The target is a Uma2 family endonuclease from an Acidobacteriota bacterium, possibly a single domain of the protein.

Target sequence: MSRANLAYKTEPVTAEEYLAFERAAKDKHEFIGGKIVAMAGATDRHNVIASNVFLEIGIQLKATKCRAFASDMRVNAKRGNYFYPDIVVTCGERKFEDIKKKDVLVNPTVILEVLSKSTKLKDRNEKFESYILLESLTDYVLIEQDKIKIEHYSRIDEKNWNVRIYAAAGEEIIFESIKCKLSVADVYAKG

Starting binder sequence: MKKIRTITITIDDNDDYLRVRLNNDDDGSDLTVRVPIKDFIDFMSYIQDNSNFEEFRPYDEQFKQ

The two are predicted to dock like this:
Amino acid sequence: MSRANLAYKTEPVTAEEYLAFERAAKDKHEFIGGKIVAMAGATDRHNVIASNVFLEIGIQLKATKCRAFASDMRVNAKRGNYFYPDIVVTCGERKFEDIKKKDVLVNPTVILEVLSKSTKLKDRNEKFESYILLESLTDYVLIEQDKIKIEHYSRIDEKNWNVRIYAAAGEEIIFESIKCKLSVADVYAKG
Amino acid sequence: MKKIRTITITIDDNDDYLRVRLNNDDDGSDLTVRVPIKDFIDFMSYIQDNSNFEEFRPYDEQFKQ
């Protein structure tokens, strides 16, 4: 459904048009900088990492007001963009752009993404820019799949973020906002 | 980023830019670079390949389009 009339439109695609398209689509698409972008298929390594992260975070959240979701949670981020992060953590009441459909989350607390080689640099920058402006977001994590490297962005306040790079398996990432720890070795474990 | 494990970013008054502070954890010294947000991911890759703070230049000179 992604190519029909929208592929030949001379005016920018609106968020409303994207959502109508996406709600009818068989496959997932993100909306980045006014463009509908098909999501690439995930490699085995991407899936293993995402699965490890989801398990390790999810177990720790069981007795809390937070919970983790996999890549089917559509998120509306700042700048009118829509994404499907690999892991989304919410705390407290989930808020949705459409209160009846409840299919677009607007208040994620933590987002973790496993990086793909196919993602264009321009799209990564747009995604980053959208997330750091999202007031509910306290942590944004970028995980490389081809080497041990994790970038952890943690919010200090409205305008300020810390960034820490983890490149050794013996390190542990601390998420103060959700009271979780994530061992770098566990992220990259082969099962 | 051999000597730097922690980086602080601040959303600039001009929302199109970030101020990136690179800290030396041992002595508290730092270097701040102003980077267009659209180019931040490229800048972070550049940091990982270089350890000398004084070699950081404005983004547009290193990643011209």

All structures and binding effects described here are inferred by computation, and none has been observed experimentally.

The first variant of the binder is R5→K + I9→Y. R5, in a loop, only grazes target R164, while I9, in the first strand, lies against target Y153, W161 and V163 and forms a backbone hydrogen bond with W161. The variant is a poorer predicted binder than the starting design, which remains the incumbent. It cannot be placed reliably on the target, so its contacts are unknown. Tyrosine may be too bulky or polar for the hydrophobic site at position 9, although the paired changes cannot be separated here.

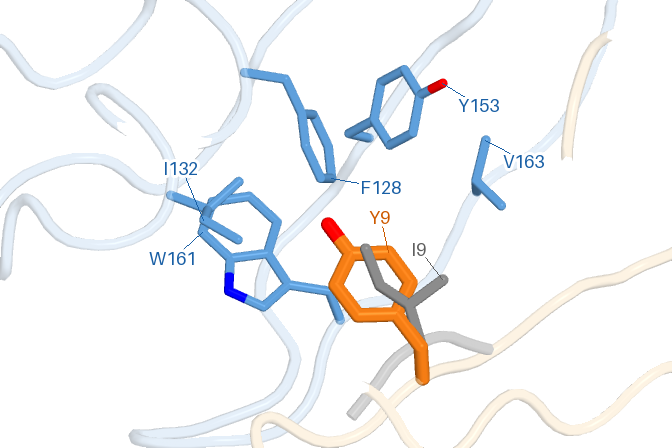
Binder change I9→Y beside target F128, I132, Y153, W161 and V163, with the old side chain in gray, the new one in orange and target residues in blue. Each close-up shows one of several predicted models, with close polar atoms joined by dashes; only those that persist from model to model count as bonds in the text.

T8→S alters a first-strand residue that has only marginal contact with target I156, W161 and N162. The result is a comparable predicted binder, and the change is not kept. S8 donates or accepts a hydrogen bond with target N162, and binder D16 gains a salt bridge to target R79, while binder I11 and L18 reach target L133 and I132, respectively. These additions bring no evident benefit, and the threonine methyl group appears dispensable.

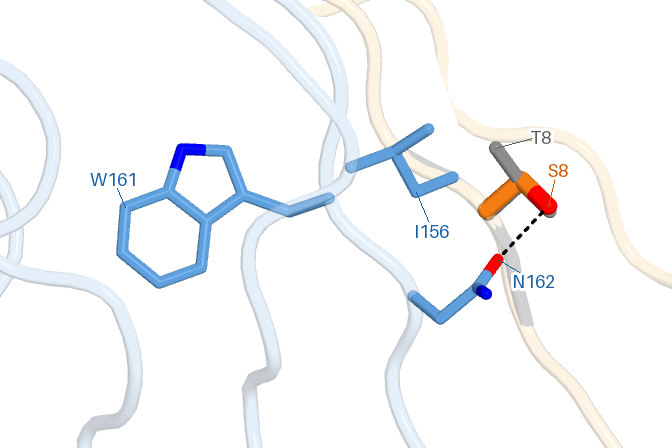
Binder change T8→S with target I156, W161 and N162.

In L18→W + I41→N, the second-strand residue L18 originally rests on target F128. I41, in the first helix, touches target L121, R124, N125 and F128, and its backbone hydrogen-bonds to N125. This variant is neither a better nor a poorer predicted binder, so the incumbent stands. W18 spreads across target F128, E129 and I132, whereas N41 keeps R124 and N125, including a hydrogen bond to the latter, but gives up L121 and F128. The larger ring may make up for the lost hydrophobic contact, or both changes may simply be tolerated.

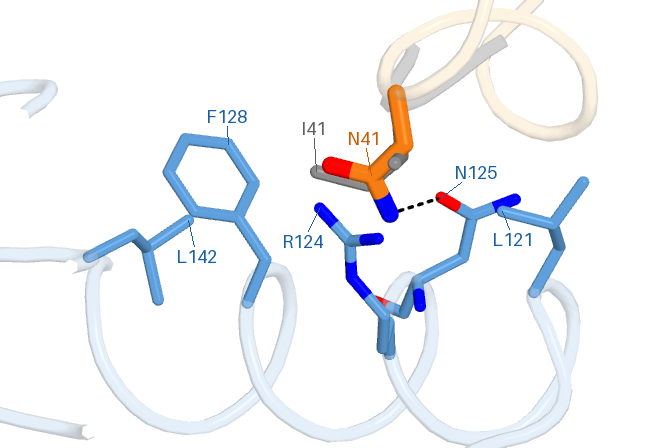
Binder change I41→N with target L121, R124, N125, F128 and L142.

The next variant is I11→W + L18→G. Binder I11 sits against target I132 and K159 and pairs with the K159 backbone, and L18 covers target F128. The pair makes a much poorer predicted binder and is discarded. No dependable model of the complex emerges. Tryptophan could crowd the end of the first strand, and glycine both removes a hydrophobic side chain and tends to destabilize strands, so either or both could be responsible.

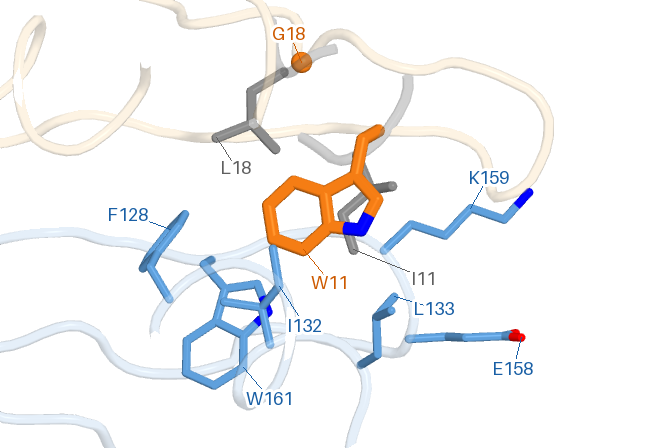
Binder changes I11→W + L18→G with target F128, I132, L133, E158, K159 and W161.

R5→M + Q48→E replaces the arginine that brushes target R164 and a first-helix glutamine that touches target K149 and hydrogen-bonds to both K149 and E151. An equivalent predicted binder results, and neither change is retained. M5 makes no persistent contact with the target. E48 forms a salt bridge with target K149 but no longer bonds to E151. Exchanging hydrogen bonds for a charge pair next to an acidic target residue is plausibly an even trade.

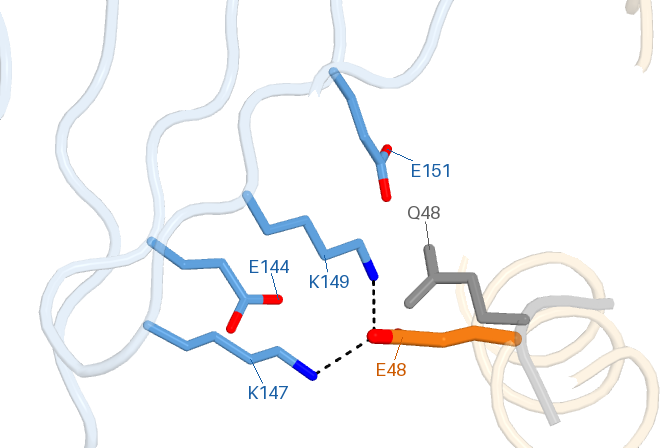
Binder change Q48→E with target E144, K147, K149 and E151.

I11→D changes only the isoleucine that lies against target I132 and K159 and bonds to the K159 backbone. The variant is a far poorer predicted binder and is rejected. Its position on the target is too uncertain for contacts to be assigned. Although target K159 offers a nearby positive charge, aspartate probably pays a heavy price for shedding water beside I132, and it is also poorly suited to a strand.

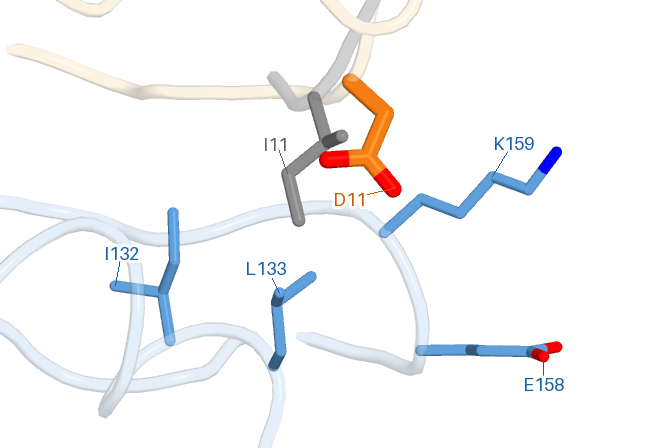
Binder change I11→D with target I132, L133, E158 and K159.

I9→L + D42→T combines a change at the strand position contacting target Y153, W161 and V163 with one at a first-helix aspartate that scarcely reaches target L121. This is a much better predicted binder, and it becomes the incumbent with both changes. L9 preserves the contacts of isoleucine, including the backbone bond to target W161. T42 settles against target L121 and hydrogen-bonds to N125 through both backbone and side chain. Elsewhere, binder I11 and D15 reach target L133 and the D15 backbone bonds to target R79, while the salt bridge from binder D13 to target K159 and the backbone bond from binder K38 to target N125 disappear. Threonine, with a methyl group for L121 and a hydroxyl for N125, seems a closer match than aspartate, but leucine may also seat the strand better, and neither change is tested alone.

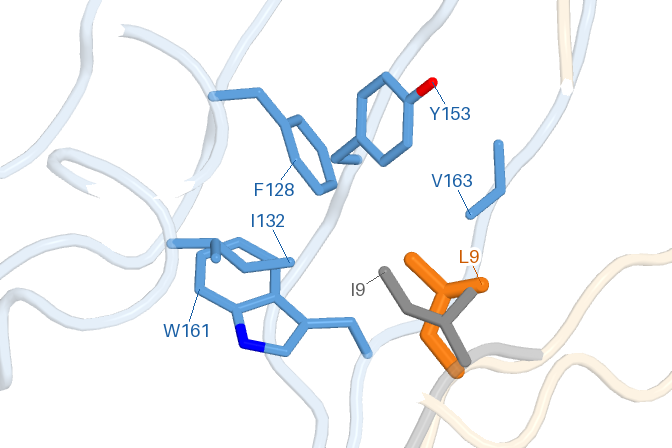
Binder change I9→L with target F128, I132, Y153, W161 and V163.

I41→L acts on a residue that now contacts target R124, N125 and F128, with its backbone bonded to N125. The outcome is a similar predicted binder, leaving the incumbent in place. L41 retains these interactions and extends to target L142. However, binder T42 loses its backbone bond to target N125, and binder D16 comes close to the like-charged target E129. The site appears to accommodate either isomer, with small gains and losses perhaps cancelling.

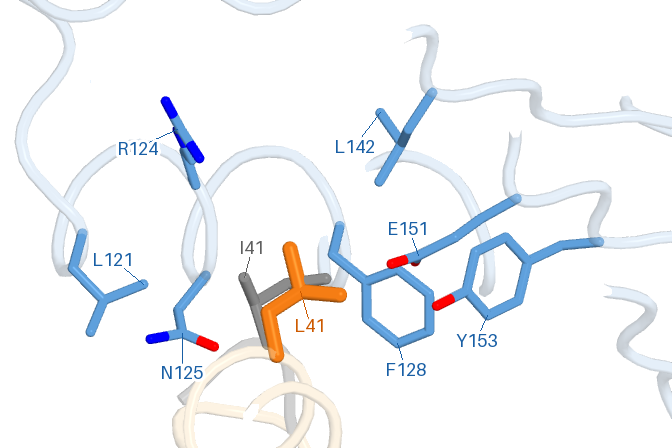
Binder change I41→L with target L121, R124, N125, F128, L142, E151 and Y153.

M44→W replaces a first-helix methionine that makes only glancing contact with target Y153 and I165. The variant is a better predicted binder and takes over as the incumbent. W44 forms a hydrogen bond with target E151. The likely advantage is that the indole NH can donate to a carboxylate, which methionine cannot do, while the ring remains compatible with the hydrophobic surface nearby.

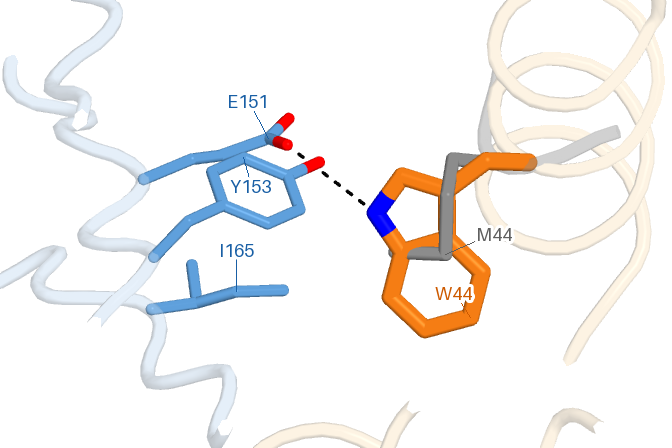
Binder change M44→W with target E151, Y153 and I165.

R5→K is next made alone, at a loop position with no lasting target contact in the incumbent. It yields an essentially unchanged predicted binder and is not adopted. K5 likewise stays clear of the target and preserves the positive charge. This points to I9→Y as the probable source of the decline in the first variant, although the surrounding binder sequence now differs.

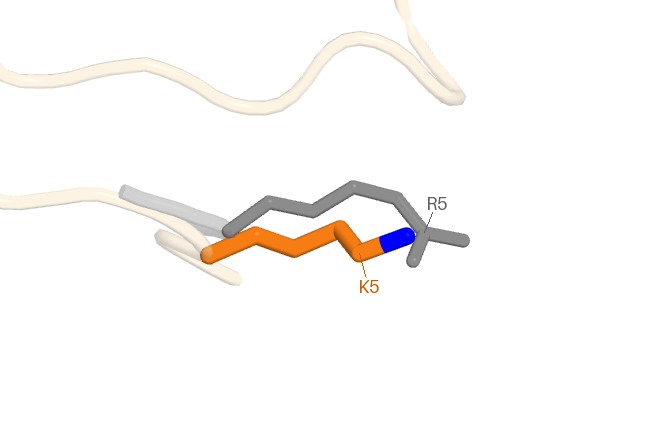
Binder change R5→K, with no target residue near enough to be drawn.

I11→Q substitutes the strand residue that now nestles against target I132, L133 and K159 and pairs with the K159 backbone. A poorer predicted binder results, and the incumbent keeps its isoleucine. Q11 holds on to K159, backbone bond included, but loses I132 and L133. Binder D15 also loses its interactions with target R79, L133 and K159, and binder D16 approaches the acidic target E129. In line with the aspartate and tryptophan variants, a medium-sized hydrophobic side chain seems to be needed here, possibly also to hold the following loop in position.

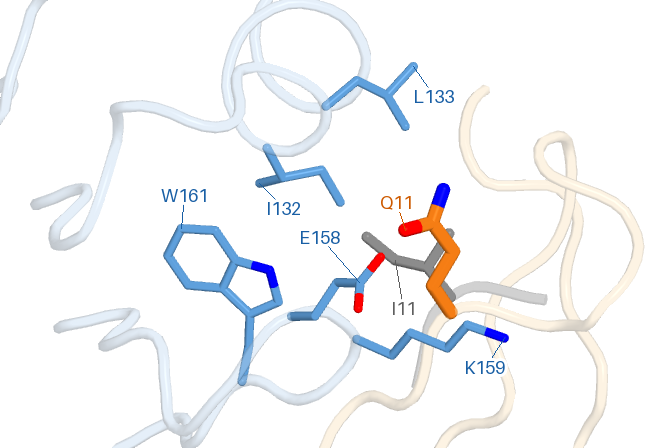
Binder change I11→Q with target I132, L133, E158, K159 and W161.

In I7→N + I41→N, the first-strand residue I7 originally touches target V163 and pairs with its backbone, while I41 contacts target R124, N125 and F128. The combination is a markedly poorer predicted binder and is dropped. N7 keeps the backbone pairing but not the side-chain contact. N41 hydrogen-bonds to target R124 and retains its backbone bond to N125, yet leaves F128, and binder F40 and T42 lose their backbone bonds to N125. Because I41→N was tolerated earlier alongside W18, it cannot simply be blamed. A polar amide beside target V163, a loosened helix without W18 to compensate, or both could account for the decline.

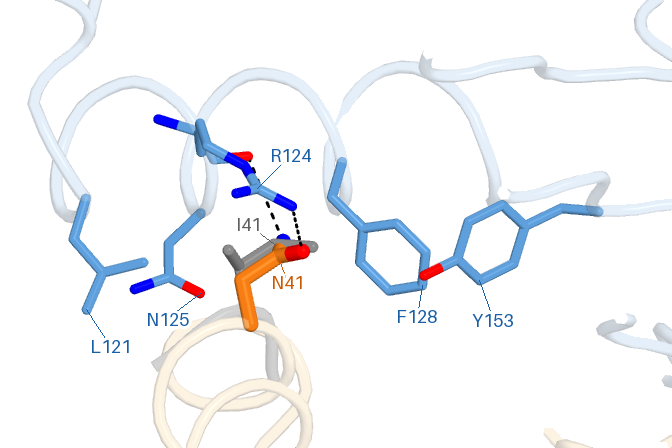
Binder change I41→N with target L121, R124, N125, F128 and Y153.

D39→Q changes a first-helix residue at the fringe of target N125. This gives a predicted binder on a par with the incumbent, and it is not carried forward. Q39 is just as peripheral, although neighboring binder K38 gains salt bridges to target E126 and E129. These charge pairs may be too exposed to water to contribute much.

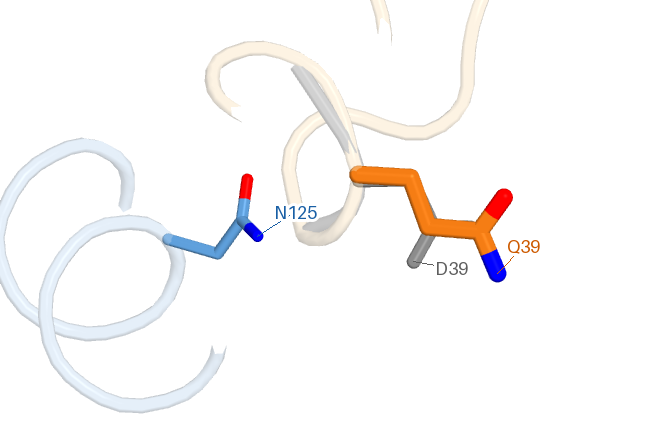
Binder change D39→Q with target N125.

F56→M alters a second-helix residue in faint contact with target I165. The variant is an equally good predicted binder, and the incumbent is retained. M56 lies against target R164 and I165. The flexible side chain appears to reach this surface more readily, but the contacts do not explain why no benefit follows.

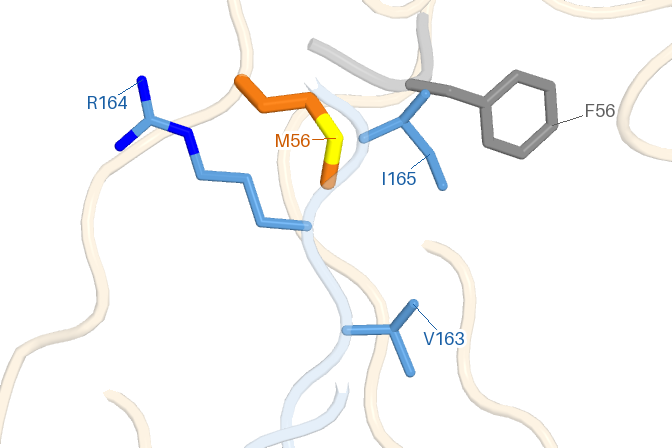
Binder change F56→M with target V163, R164 and I165, the old binder being laid onto the new pose.

I7→A shortens the side chain that rests on target V163, at a position also paired with the V163 backbone. The variant is a better predicted binder and becomes the incumbent. A7 keeps only the backbone bond, but binder R5 now forms a backbone bond with target I165 and binder T6 meets target R164. Binder L9 loses contact with target V163, and binder Q48 gives up its hydrogen bonds to target K149 and E151. A small nonpolar residue may let the strands draw together and extend their pairing. The result also suggests that losing side-chain contact with V163 was not in itself what harmed the variant containing N7.

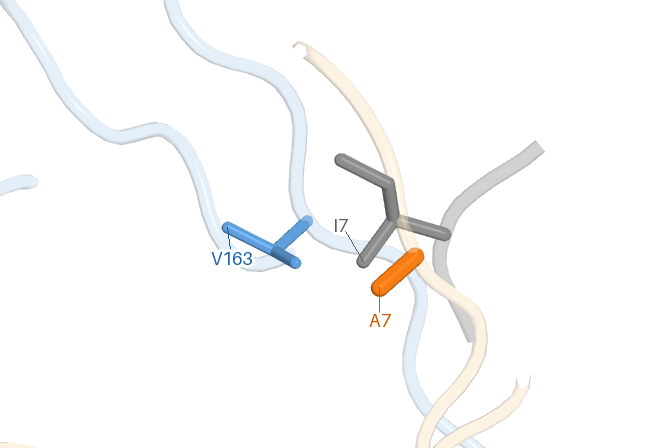
Binder change I7→A with target V163.

D26→I + I41→M changes a loop aspartate with no regular target contact and the isoleucine that meets target R124, N125 and F128. The result is a comparable predicted binder, and neither change is kept. I26 remains off the interface, while M41 reproduces the isoleucine contacts, including the backbone bond to target N125. Position 41 again appears to accept hydrophobic side chains of similar size.

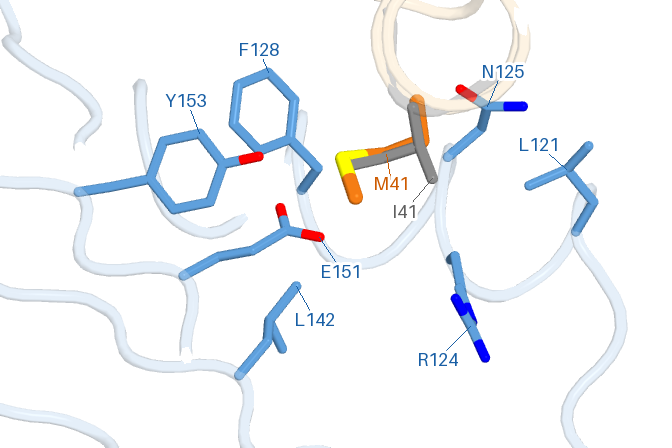
Binder change I41→M with target L121, R124, N125, F128, L142, E151 and Y153.

The best design overall carries I7→A + I9→L + D42→T + M44→W. It is a much better predicted binder than the starting design, and its interface is modelled with confidence.

Final binder sequence: MKKIRTATLTIDDNDDYLRVRLNNDDDGSDLTVRVPIKDFITFWSYIQDNSNFEEFRPYDEQFKQ

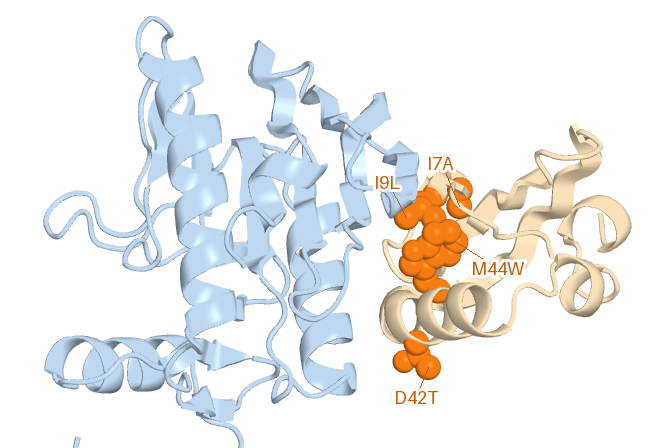
The final complex, with the target in pale blue, the binder in pale orange and the side chains that differ from the start as orange spheres.

The predictions favor a binder whose first strand pairs along the target segment from K159 to I165, through backbone bonds at binder positions 5, 7, 9 and 11. Along that strand they favor alanine at 7, an aliphatic residue such as leucine at 9 against target Y153 and W161, and isoleucine at 11 against target I132 and L133. Hydrophobic binder residues at 18, 37, 40 and 41 cover the target helix around F128, with leucine or methionine also accepted at 41. The favored first helix hydrogen-bonds to target N125, places threonine at 42 beside target L121 (a change tested only with L9), and presents tryptophan at 44, which bonds to target E151 and in the final model also covers V163 and I165.

The predictions disfavor polar or charged residues at binder position 11. On the weaker evidence of paired changes, they also caution against tyrosine at 9, tryptophan at 11 with glycine at 18, and asparagine at both 7 and 41. The changes tried at binder positions 5, 8, 26, 39, 48 and 56 offer little predicted gain, even where they add a hydrogen bond or salt bridge.